Biochemist: The target is the peptidase M12A domain of mouse bone morphogenetic protein 1: AATSRPERVWPDGVIPFVIGGNFTGSQRAVFRQAMRHWEKHTCVTFLERTDEDSYIVFTYRPCGCCSYVGRRGGGPQAISIGKNCDKFGIVVHELGHVIGFWHEHTRPDRDRHVSIVRENIQPGQEYNFLKMEVQEVESLGETYDFDSIMHYARNTFSRGIFLDTIVPKYEVNGVKPSIGQRTRLSKGDIAQARKLYKCP

The starting nanobody is: EVQLVESGGGLVQPGGSLTLSCAASGFTIKDYLLAWYRQAPGKKRELVAYIYPSGRSDYMKSVKGRFTISRDNAKNSVYLQMNSLRAEDTAVYYCAAIDRDIPQPYWGQGTLVTVSS

Computed backbone of the complex, before any changes:
Amino acid sequence: AATSRPERVWPDGVIPFVIGGNFTGSQRAVFRQAMRHWEKHTCVTFLERTDEDSYIVFTYRPCGCCSYVGRRGGGPQAISIGKNCDKFGIVVHELGHVIGFWHEHTRPDRDRHVSIVRENIQPGQEYNFLKMEVQEVESLGETYDFDSIMHYARNTFSRGIFLDTIVPKYEVNGVKPSIGQRTRLSKGDIAQARKLYKCP
Amino acid sequence: EVQLVESGGGLVQPGGSLTLSCAASGFTIKDYLLAWYRQAPGKKRELVAYIYPSGRSDYMKSVKGRFTISRDNAKNSVYLQMNSLRAEDTAVYYCAAIDRDIPQPYWGQGTLVTVSS
């Protein structure tokens, strides 16, 4: 779900970056491959920072991944990468936050497409499943995308690995959709990003 | 340092009312989603009510119509007005401040509400 706030959109689609010092060569290569994946499919460009005031910093954290959604402005902003989230598709997902996307299941219209199984959510994690307010997101004319790299998996924040927290409400092409893929950008991801940045 | 401090808990008879307050310090609540949670003895912590920066709020089914969440950005505080209290409302109540750009919420230490004759 794209941000509706123009100040969170990176000017000209250019995102200056720094890779912090606590990463292996293999991890650095994954970060560059993830950035190239976005550049291949959109007009977003990642540029080694020189003197830009606003930029992202790939920052090692021992656990967890998190990113400010869109451009923070006025200084560096972390894209936090830990040991268990340094894989290509997860880095692509985190860059999606940097570019300006919220999780897909938080769309204001999500209740038409998925059911949230509140009783299966880990205590204290319910806030991750609350909808965004209508004025905070811009759909850009794109329909709900079960295949989005920004979509939660069926058991994200579940109290048990076999307990669903998110269930699709209907079948697509005769099959209940899979959710939570971290392989590549979906067609919907690409279309939303191109519209958000007004790519030629 | 970031703090959330709840107050207003206590002993109340069924049908009674209480107002819980949560004062924030070390940060400004203006852009935060604010929530009240509760944890009854032997139960899991559960979301009770939440209020967006816009002022839009919502409630769990069991408290809707009896509880009202509100925010006062000038006082950097969030409130829970609890009316028509029942024994099942007995719990430790926690406030939380949630910024979706931050990996985890700020939590208060809790205030005990006991509903008993």
């Amino acid at each position: 779900a794209a941000t509706s706030r123009p100040e969170r959109v990176w000017p000209d689609g250019v995102i200056p970056f720094v890779i912090g010092g606590n990463f292996t060569g293999s991890q650095r290569a994954v970060f560059r491959q993830a950035m190239r994946h976005w550049e291949k499919h959109t007009c977003v460009t990642f540029l080694e920072r020189t003197d830009e005031d606003s930029y992202i910093v790939f920052t090692y954290r021992p656990c967890g991944c998190c990113s400010y959604v869109g451009r923070r402005g006025g200084g560096p902003q972390a894209i936090s990468i830990g040991k268990n989230c340094d894989k290509f598709g997860i880095v692509v997902h985190e860059l999606g936050h940097v570019i300006g996307f919220w999780h897909e299941h938080t769309r204001p219209d999500r209740d038409r497409h998925v059911s949230i199984v509140r009783e299966n959510i880990q205590p204290g994690q319910e806030y991750n499943f609350l909808k965004m307010e209508v004025q905070e997101v811009e759909s850009l004319g794109e329909t709900y995308d079960f295949d989005s790299i920004m979509h939660y998996a069926r058991n994200t924040f579940s109290r048990g690995i076999f307990l669903d927290t998110i269930v699709p409400k209907y079948e697509v092409n005769g099959v209940k959709p899979s959710i939570g893929q971290r392989t590549r950008l979906s067609k919907g991801d690409i279309a939303q990003a191109r519209k958000l940045y007004k790519c030629p | 340092e970031v703090q959330l401090v709840e107050s207003g808990g206590g002993l109340v008879q069924p049908g009674g009312s209480l107002t819980l307050s949560c004062a924030a310090s070390g940060f400004t609540i203006k852009d935060y989603l604010l929530a009240w949670y509760r944890q009854a003895p032997g139960k899991k912590r559960e979301l009770v009510a939440y209020i967006y920066p816009s002022g839009r709020s919502d409630y769990m089914k069991s408290v809707k119509g009896r509880f009202t969440i509100s925010r006062d950005n000038a006082k950097n505080s969030v409130y829970l007005q609890m009316n028509s209290l029942r024994a099942e409302d007995t719990a430790v109540y926690y406030c939380a401040a949630i910024d979706r750009d931050i990996p985890q919420p700020y939590w208060g230490q809790g205030t005990l509400v006991t509903v008993s004759s």

Structural biologist: Every structure, gain, loss and tie described here is computed rather than measured.

Biochemist: Numbering each chain sequentially, the first trial is p.Tyr52Met, in the binder's CDR2. What happens?

Structural biologist: Predicted affinity is far lower. Tyr52 hydrogen-bonds to the backbone of target Lys131 and rests against target Glu133. Methionine lacks both ring and hydroxyl, which may matter, but the mutant cannot be placed reliably on the target. The starting design remains the reference, our best so far.

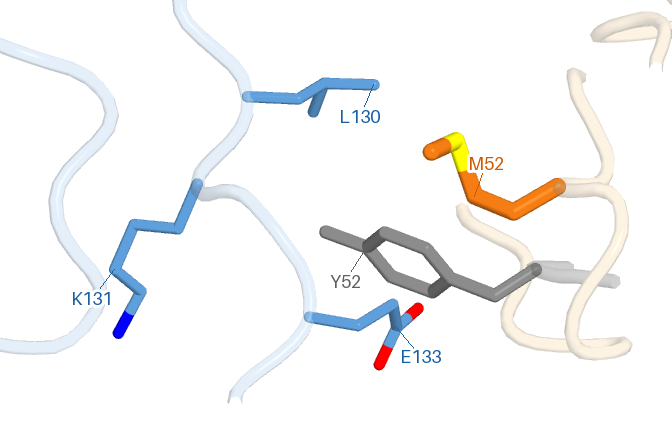
The p.Tyr52Met site, with the old side chain gray, the new one orange, and target Leu130, Lys131 and Glu133 blue. The close-ups each come from a single predicted structure, whose polar contacts are dashed; the text goes by what most predictions agree on, which may be fewer bonds.

Biochemist: What about p.Pro103Asn, in CDR3?

Structural biologist: It scores far above the reference and replaces it. Proline touches target Cys66 and makes a backbone hydrogen bond to target Tyr127. Asparagine lies against Tyr127 and hydrogen-bonds to target Asn128, a plausible benefit of its polar amide. The binder's framework also joins in, with Tyr37 meeting target Gly124 and Leu47 meeting target Glu126.

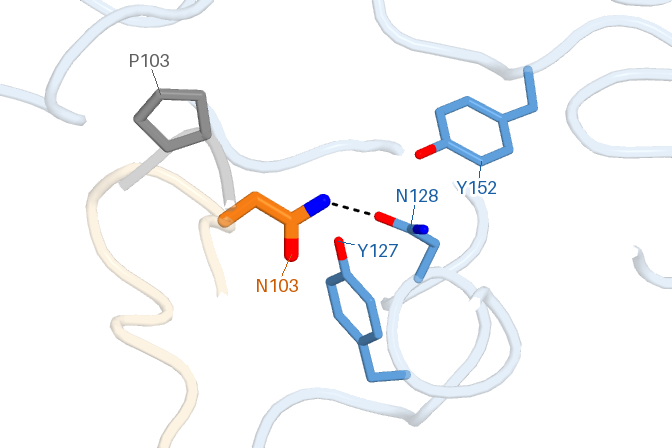
The p.Pro103Asn site near target Tyr127, Asn128 and Tyr152, with the old binder superposed on the new pose.

Biochemist: How do p.Asp101Tyr, p.Ile102Lys and p.Asn103Leu fare together in CDR3?

Structural biologist: The predicted effect is neutral, so the reference stays. Tyr101 trades a salt bridge with target Arg8 for broader packing and a hydrogen bond to target Glu136. Lys102 touches target Tyr68, as isoleucine does. Leu103 gives up the bond to target Asn128 but reaches target Cys66. Gains and losses may cancel.

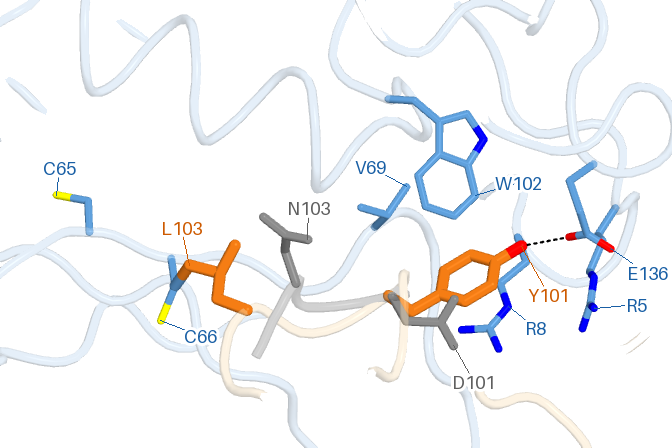
Mutations p.Asp101Tyr and p.Asn103Leu among target residues including Arg8, Cys66 and Glu136.

Biochemist: And p.Tyr52His and p.Ser54Leu in CDR2, with p.Asn103Val in CDR3?

Structural biologist: That design is predicted to bind far worse, and its position on the target is uncertain. The replaced residues hydrogen-bond to target Lys131, Glu133 and Asn128, respectively. Disturbing all three could explain the drop, but no single mutation can be blamed.

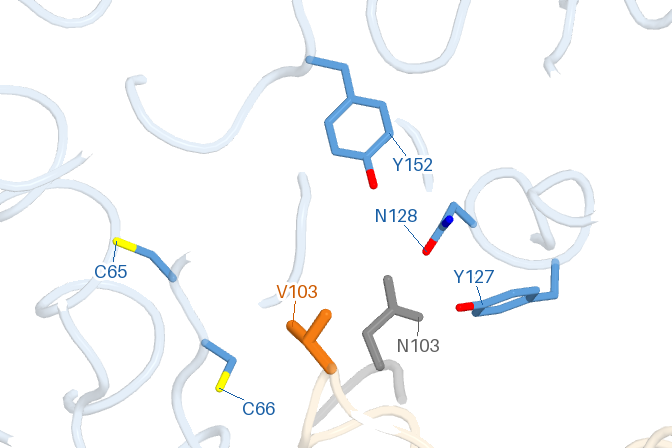
Mutation p.Asn103Val near target Cys66, Tyr127 and Asn128.

Biochemist: What does p.Tyr50Phe do in CDR2?

Structural biologist: It is inferior by the score. Either ring sits against target Leu130, and binder Tyr52 even adds contact with target Lys131. The missing hydroxyl seems useful, although the contacts do not show why.

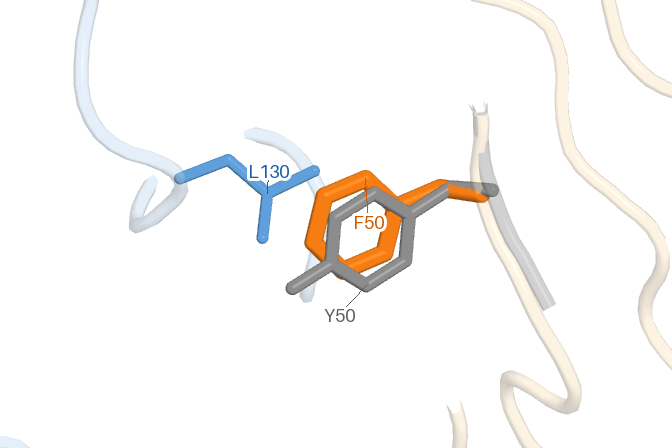
Mutation p.Tyr50Phe beside target Leu130.

Biochemist: In the same loop, what comes of p.Pro53Tyr?

Structural biologist: The predicted effect is strongly negative. Proline only grazes target Glu133, whereas tyrosine contacts and hydrogen-bonds to target Glu136. However, binder Arg100 loses its backbone partner at target Leu130 while pairing with Glu136, and binder Arg56 comes near the similarly charged target Lys131. The bulky ring may unsettle its neighbors.

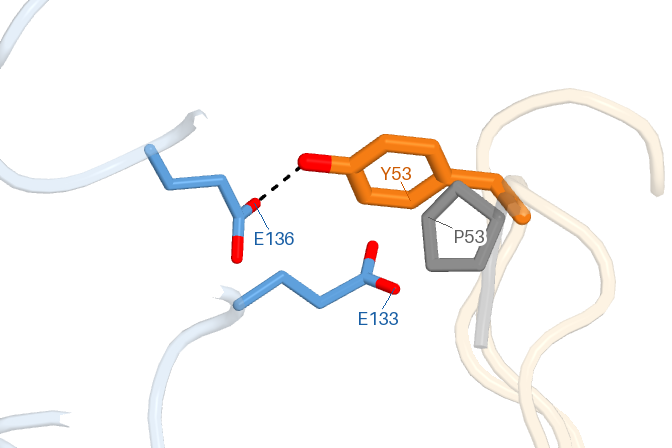
Mutation p.Pro53Tyr with target Glu133 and Glu136.

Biochemist: How does p.Leu33Met, in CDR1, compare?

Structural biologist: It scores below the reference. The longer methionine settles against target Leu130, which leucine hardly reaches. Elsewhere, binder Tyr37 leaves target Gly124, and binder Lys44 approaches target Arg159, another positive charge. Those shifts may outweigh the added packing.

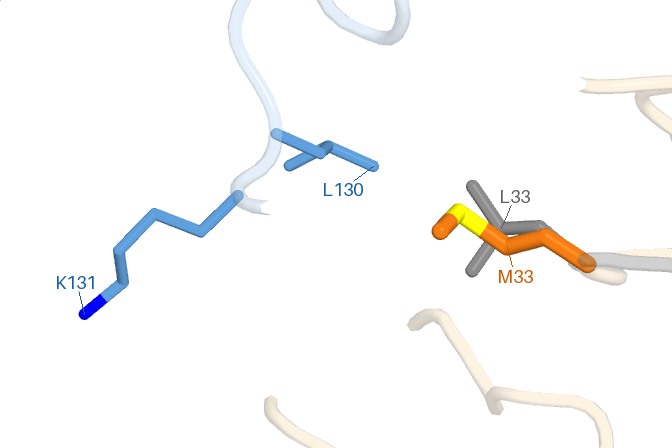
Mutation p.Leu33Met beside target Leu130 and Lys131.

Biochemist: What about one mutation in each CDR: p.Tyr32Lys, p.Pro53Thr and p.Asp101Ala?

Structural biologist: Predicted affinity is higher, and all three enter the reference. Neither residue at 32 has a lasting target contact. Thr53 turns a glancing contact with target Glu133 into a hydrogen bond. Ala101 loses the salt bridge to target Arg8, but keeps the packing against target Tyr68 and the backbone-to-backbone bond with target Val69. This trial cannot separate their contributions.

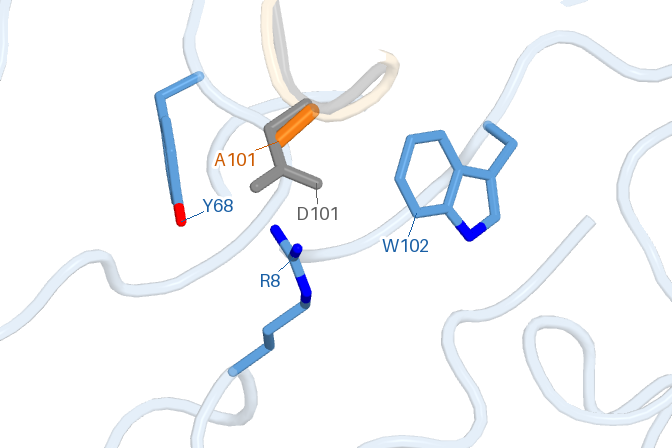
Mutation p.Asp101Ala with target Arg8, Tyr68 and Trp102.

Biochemist: What if that CDR3 alanine changes, in p.Ala101Pro?

Structural biologist: It scores about level with the reference, so alanine stays. Proline preserves the contacts with target Tyr68 and Val69, and adds packing against target Arg8 and Trp102. A compact nonpolar ring seems to fit here, without any clear reward for the extra contact.

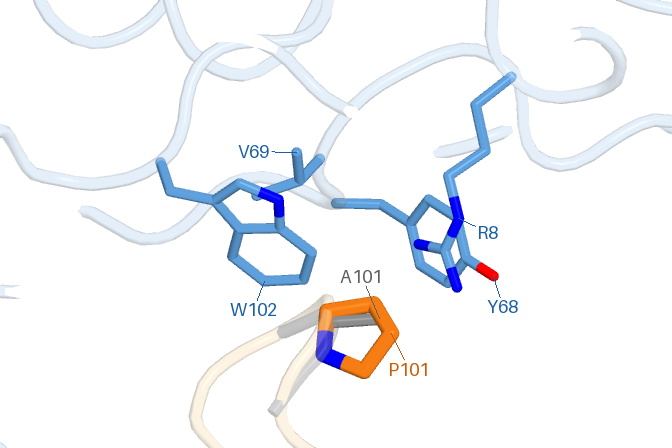
Mutation p.Ala101Pro among target Arg8, Tyr68, Val69 and Trp102.

Biochemist: And p.Pro105Ala, further along CDR3?

Structural biologist: It is predicted to bind better and becomes the reference. Both residues lean on target Tyr127, but binder Arg100 now contacts target Met132, and framework Trp107 reaches target Gly124. Releasing proline's backbone constraint may let the loop settle more favorably.

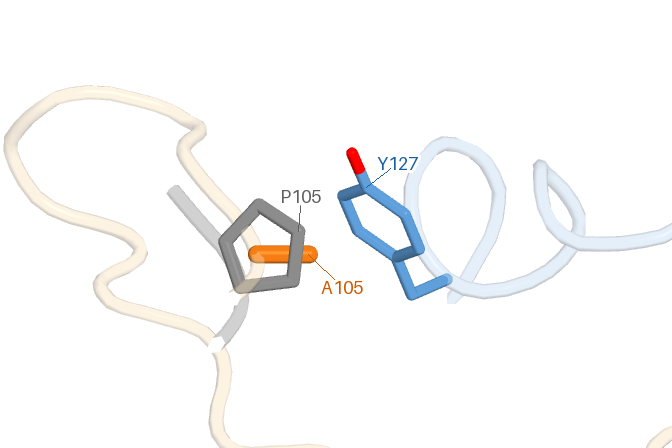
Mutation p.Pro105Ala against target Tyr127.

Biochemist: How do p.Lys32Arg, p.Arg56Lys and p.Ala101Asp do, across the three CDRs?

Structural biologist: Together they score below the reference. Position 32 still has no stable partner. Asp101 restores the salt bridge to target Arg8, but Lys56 only brushes target Glu133, with which arginine forms a salt bridge. Keeping the charge need not keep the interaction, though that loss is only one possible cause.

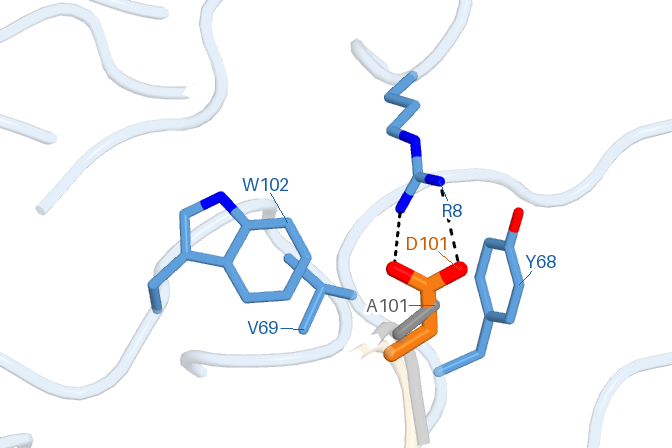
Mutation p.Ala101Asp with target Arg8, Tyr68, Val69 and Trp102.

Biochemist: What follows from p.Leu33Tyr, p.Tyr50Val and p.Ile102Trp, again one per CDR?

Structural biologist: The predicted effect is negative. Tyr33 gains a hydrogen bond to the backbone of target Glu133, Val50 still touches target Leu130, and the binder's new Trp102 extends from target Tyr68 to Ser67. Yet binder Tyr52 and Arg100 both lose their bonds to the backbone of target Lys131. The reshaped surface may displace them, though the responsible mutation is unclear.

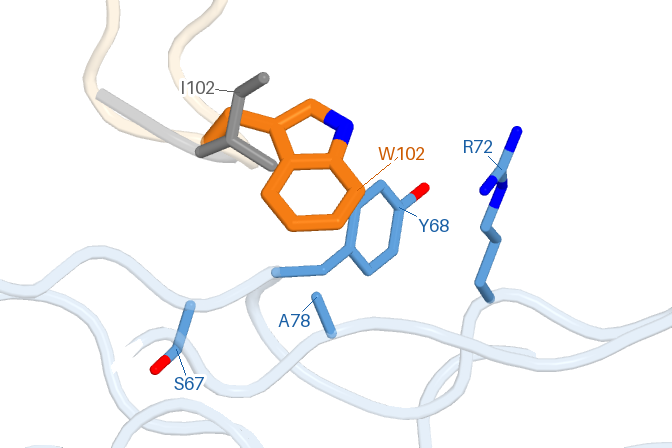
Binder mutation p.Ile102Trp near target Ser67, Tyr68, Arg72 and Ala78.

Biochemist: What does p.Arg100Thr do in CDR3?

Structural biologist: Predicted affinity is lower. Arginine hydrogen-bonds to the backbone of target Leu130 and Lys131 and lies along target Met132. Threonine merely skims target Trp102. It is probably too short to reach the carbonyls that accept arginine's hydrogen bonds.

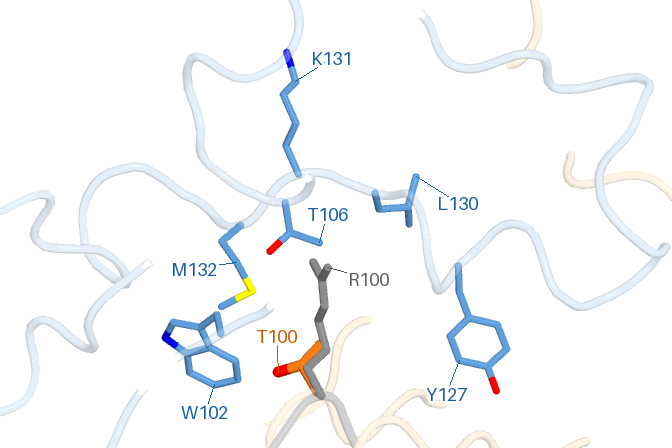
Mutation p.Arg100Thr near target Trp102, Leu130, Lys131 and Met132.

Biochemist: And p.Tyr50Leu and p.Tyr52Gln in CDR2, with p.Ala105Val in CDR3?

Structural biologist: That combination is far inferior by the score. Leu50 and Val105 retain contact with target Leu130 and Tyr127, respectively. Gln52 still touches target Glu133 but lacks the bond to target Lys131, while framework Tyr37 and Leu47 let go of target Glu126. Replacing Tyr52 is a likely contributor, given the first trial.

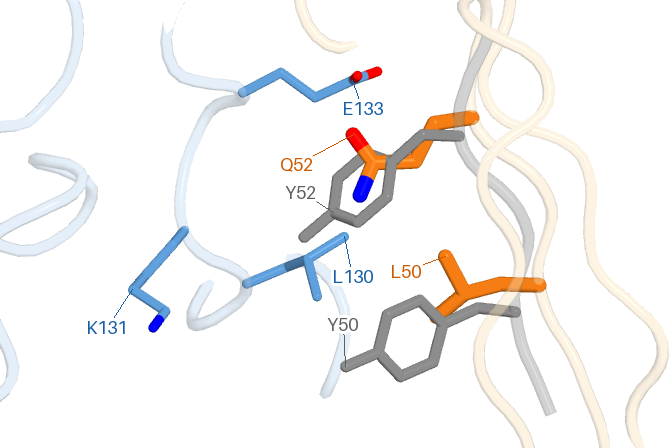
Mutations p.Tyr52Gln and p.Tyr50Leu with target Leu130, Lys131 and Glu133.

Biochemist: What about p.Lys32Leu in CDR1, with p.Ala101Pro and p.Ala105Pro in CDR3?

Structural biologist: The design is predicted to bind worse. Leu32, like lysine, finds no consistent partner, Pro101 adds contact with target Arg8 and Trp102, and Pro105 still meets target Tyr127. Since Pro101 alone is neutral in an earlier trial, undoing the favorable Ala105 is a reasonable suspect.

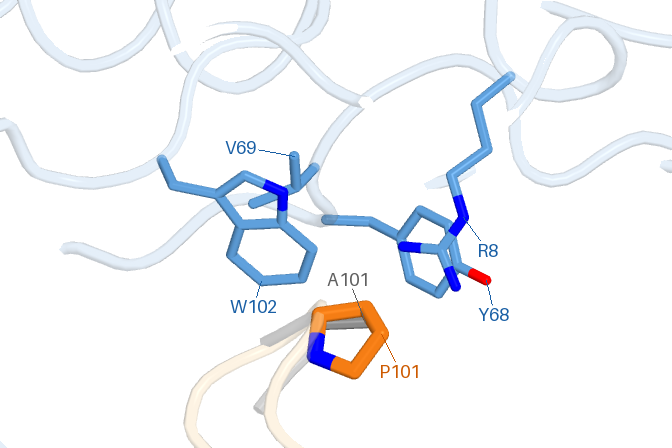
Mutation p.Ala101Pro beside target Arg8, Tyr68, Val69 and Trp102.

Biochemist: How does p.Ala101Asp fare on its own?

Structural biologist: Its predicted effect is negative. Aspartate keeps alanine's contacts with target Tyr68 and Val69 and adds the salt bridge to target Arg8. Meanwhile, binder Leu47 loses target Glu126, and binder Arg100 loses target Met132. Stripping water from the carboxylate may cost more than the bridge repays. This comparison isolates a preference for alanine over aspartate.

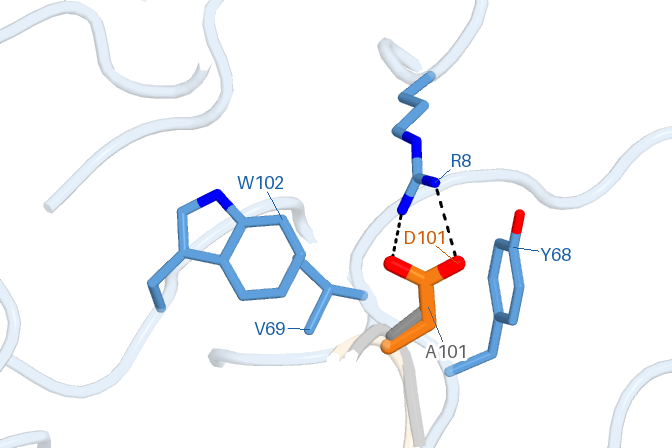
Mutation p.Ala101Asp among target Arg8, Tyr68, Val69 and Trp102.

Biochemist: And next door, p.Ile102Ser?

Structural biologist: Predicted affinity is essentially unchanged, and the reference keeps isoleucine. That side chain rests on target Tyr68, whereas the small, polar serine makes only faint contact with target Cys66, Ser67 and Tyr68. Hydrophobic packing at this position appears to contribute little.

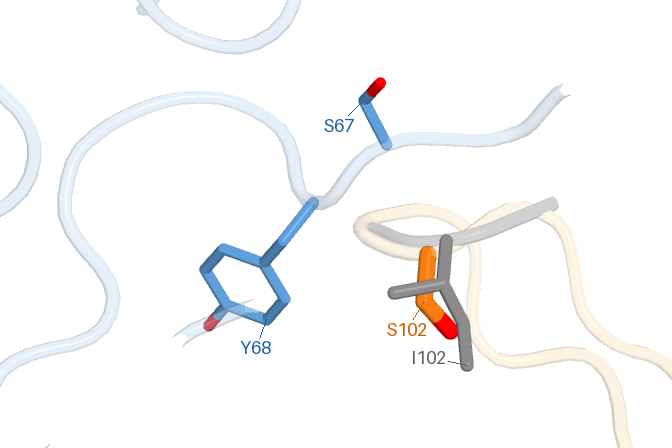
Mutation p.Ile102Ser beside target Ser67 and Tyr68.

Biochemist: What happens with p.Arg100Trp, in the same loop?

Structural biologist: It scores far below the reference. Tryptophan keeps contact with target Met132 but makes neither of arginine's bonds to the target backbone. Binder Asn103 also loses its hydrogen bond to target Asn128, as does binder Tyr37 with target Glu126. With threonine also unfavorable, the site seems to need arginine's flexible reach and multiple hydrogen-bond donors.

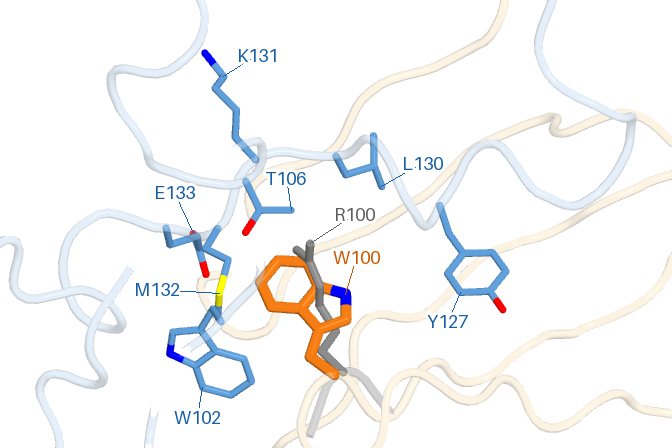
Mutation p.Arg100Trp near target Trp102, Leu130, Lys131 and Met132.

Biochemist: Which design is best overall?

Structural biologist: The one carrying p.Tyr32Lys, p.Pro53Thr, p.Asp101Ala, p.Pro103Asn and p.Pro105Ala. It is predicted to bind far better than the starting nanobody, and its interface is modelled with confidence. Its sequence is: EVQLVESGGGLVQPGGSLTLSCAASGFTIKDKLLAWYRQAPGKKRELVAYIYTSGRSDYMKSVKGRFTISRDNAKNSVYLQMNSLRAEDTAVYYCAAIDRAINQAYWGQGTLVTVSS

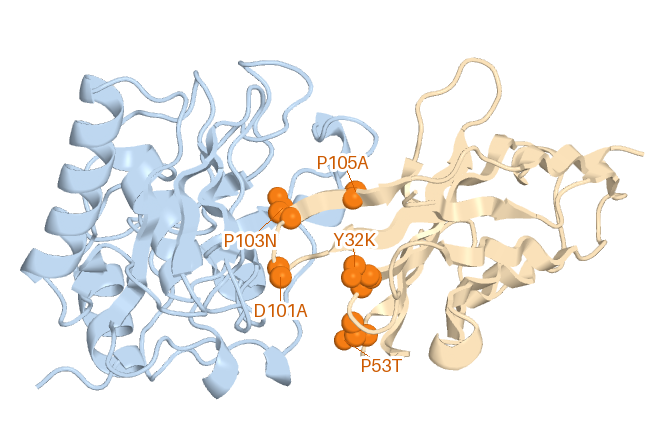
The final complex, with the target pale blue, the binder pale orange, and side chains that differ from the start as orange spheres.

Biochemist: So what does this target want from a binder?

Structural biologist: The predictions favor hydrogen bonds to the target stretch from Leu130 to Glu133. Binder Tyr52 and Arg100 engage its backbone, and every design replacing either scores below its reference. Binder Tyr50 covers Leu130 and is preferred to phenylalanine, while binder Ser54 and Arg56 offer Glu133 a hydroxyl and a positive charge.

In CDR3, they favor a compact, uncharged residue at 101, with its backbone paired to target Val69, asparagine at 103 facing target Asn128, and alanine rather than proline at 105, which joins binder Ile98 against target Tyr127. Binder position 102 accepts isoleucine or serine. Framework Tyr37, Leu47 and Trp107 extend the interface over target Gly124 and Glu126.

They disfavor tyrosine at binder position 53, methionine at 33 and aspartate at 101. Each makes a new local contact while others are lost, so an added interaction is best judged by what happens across the whole interface.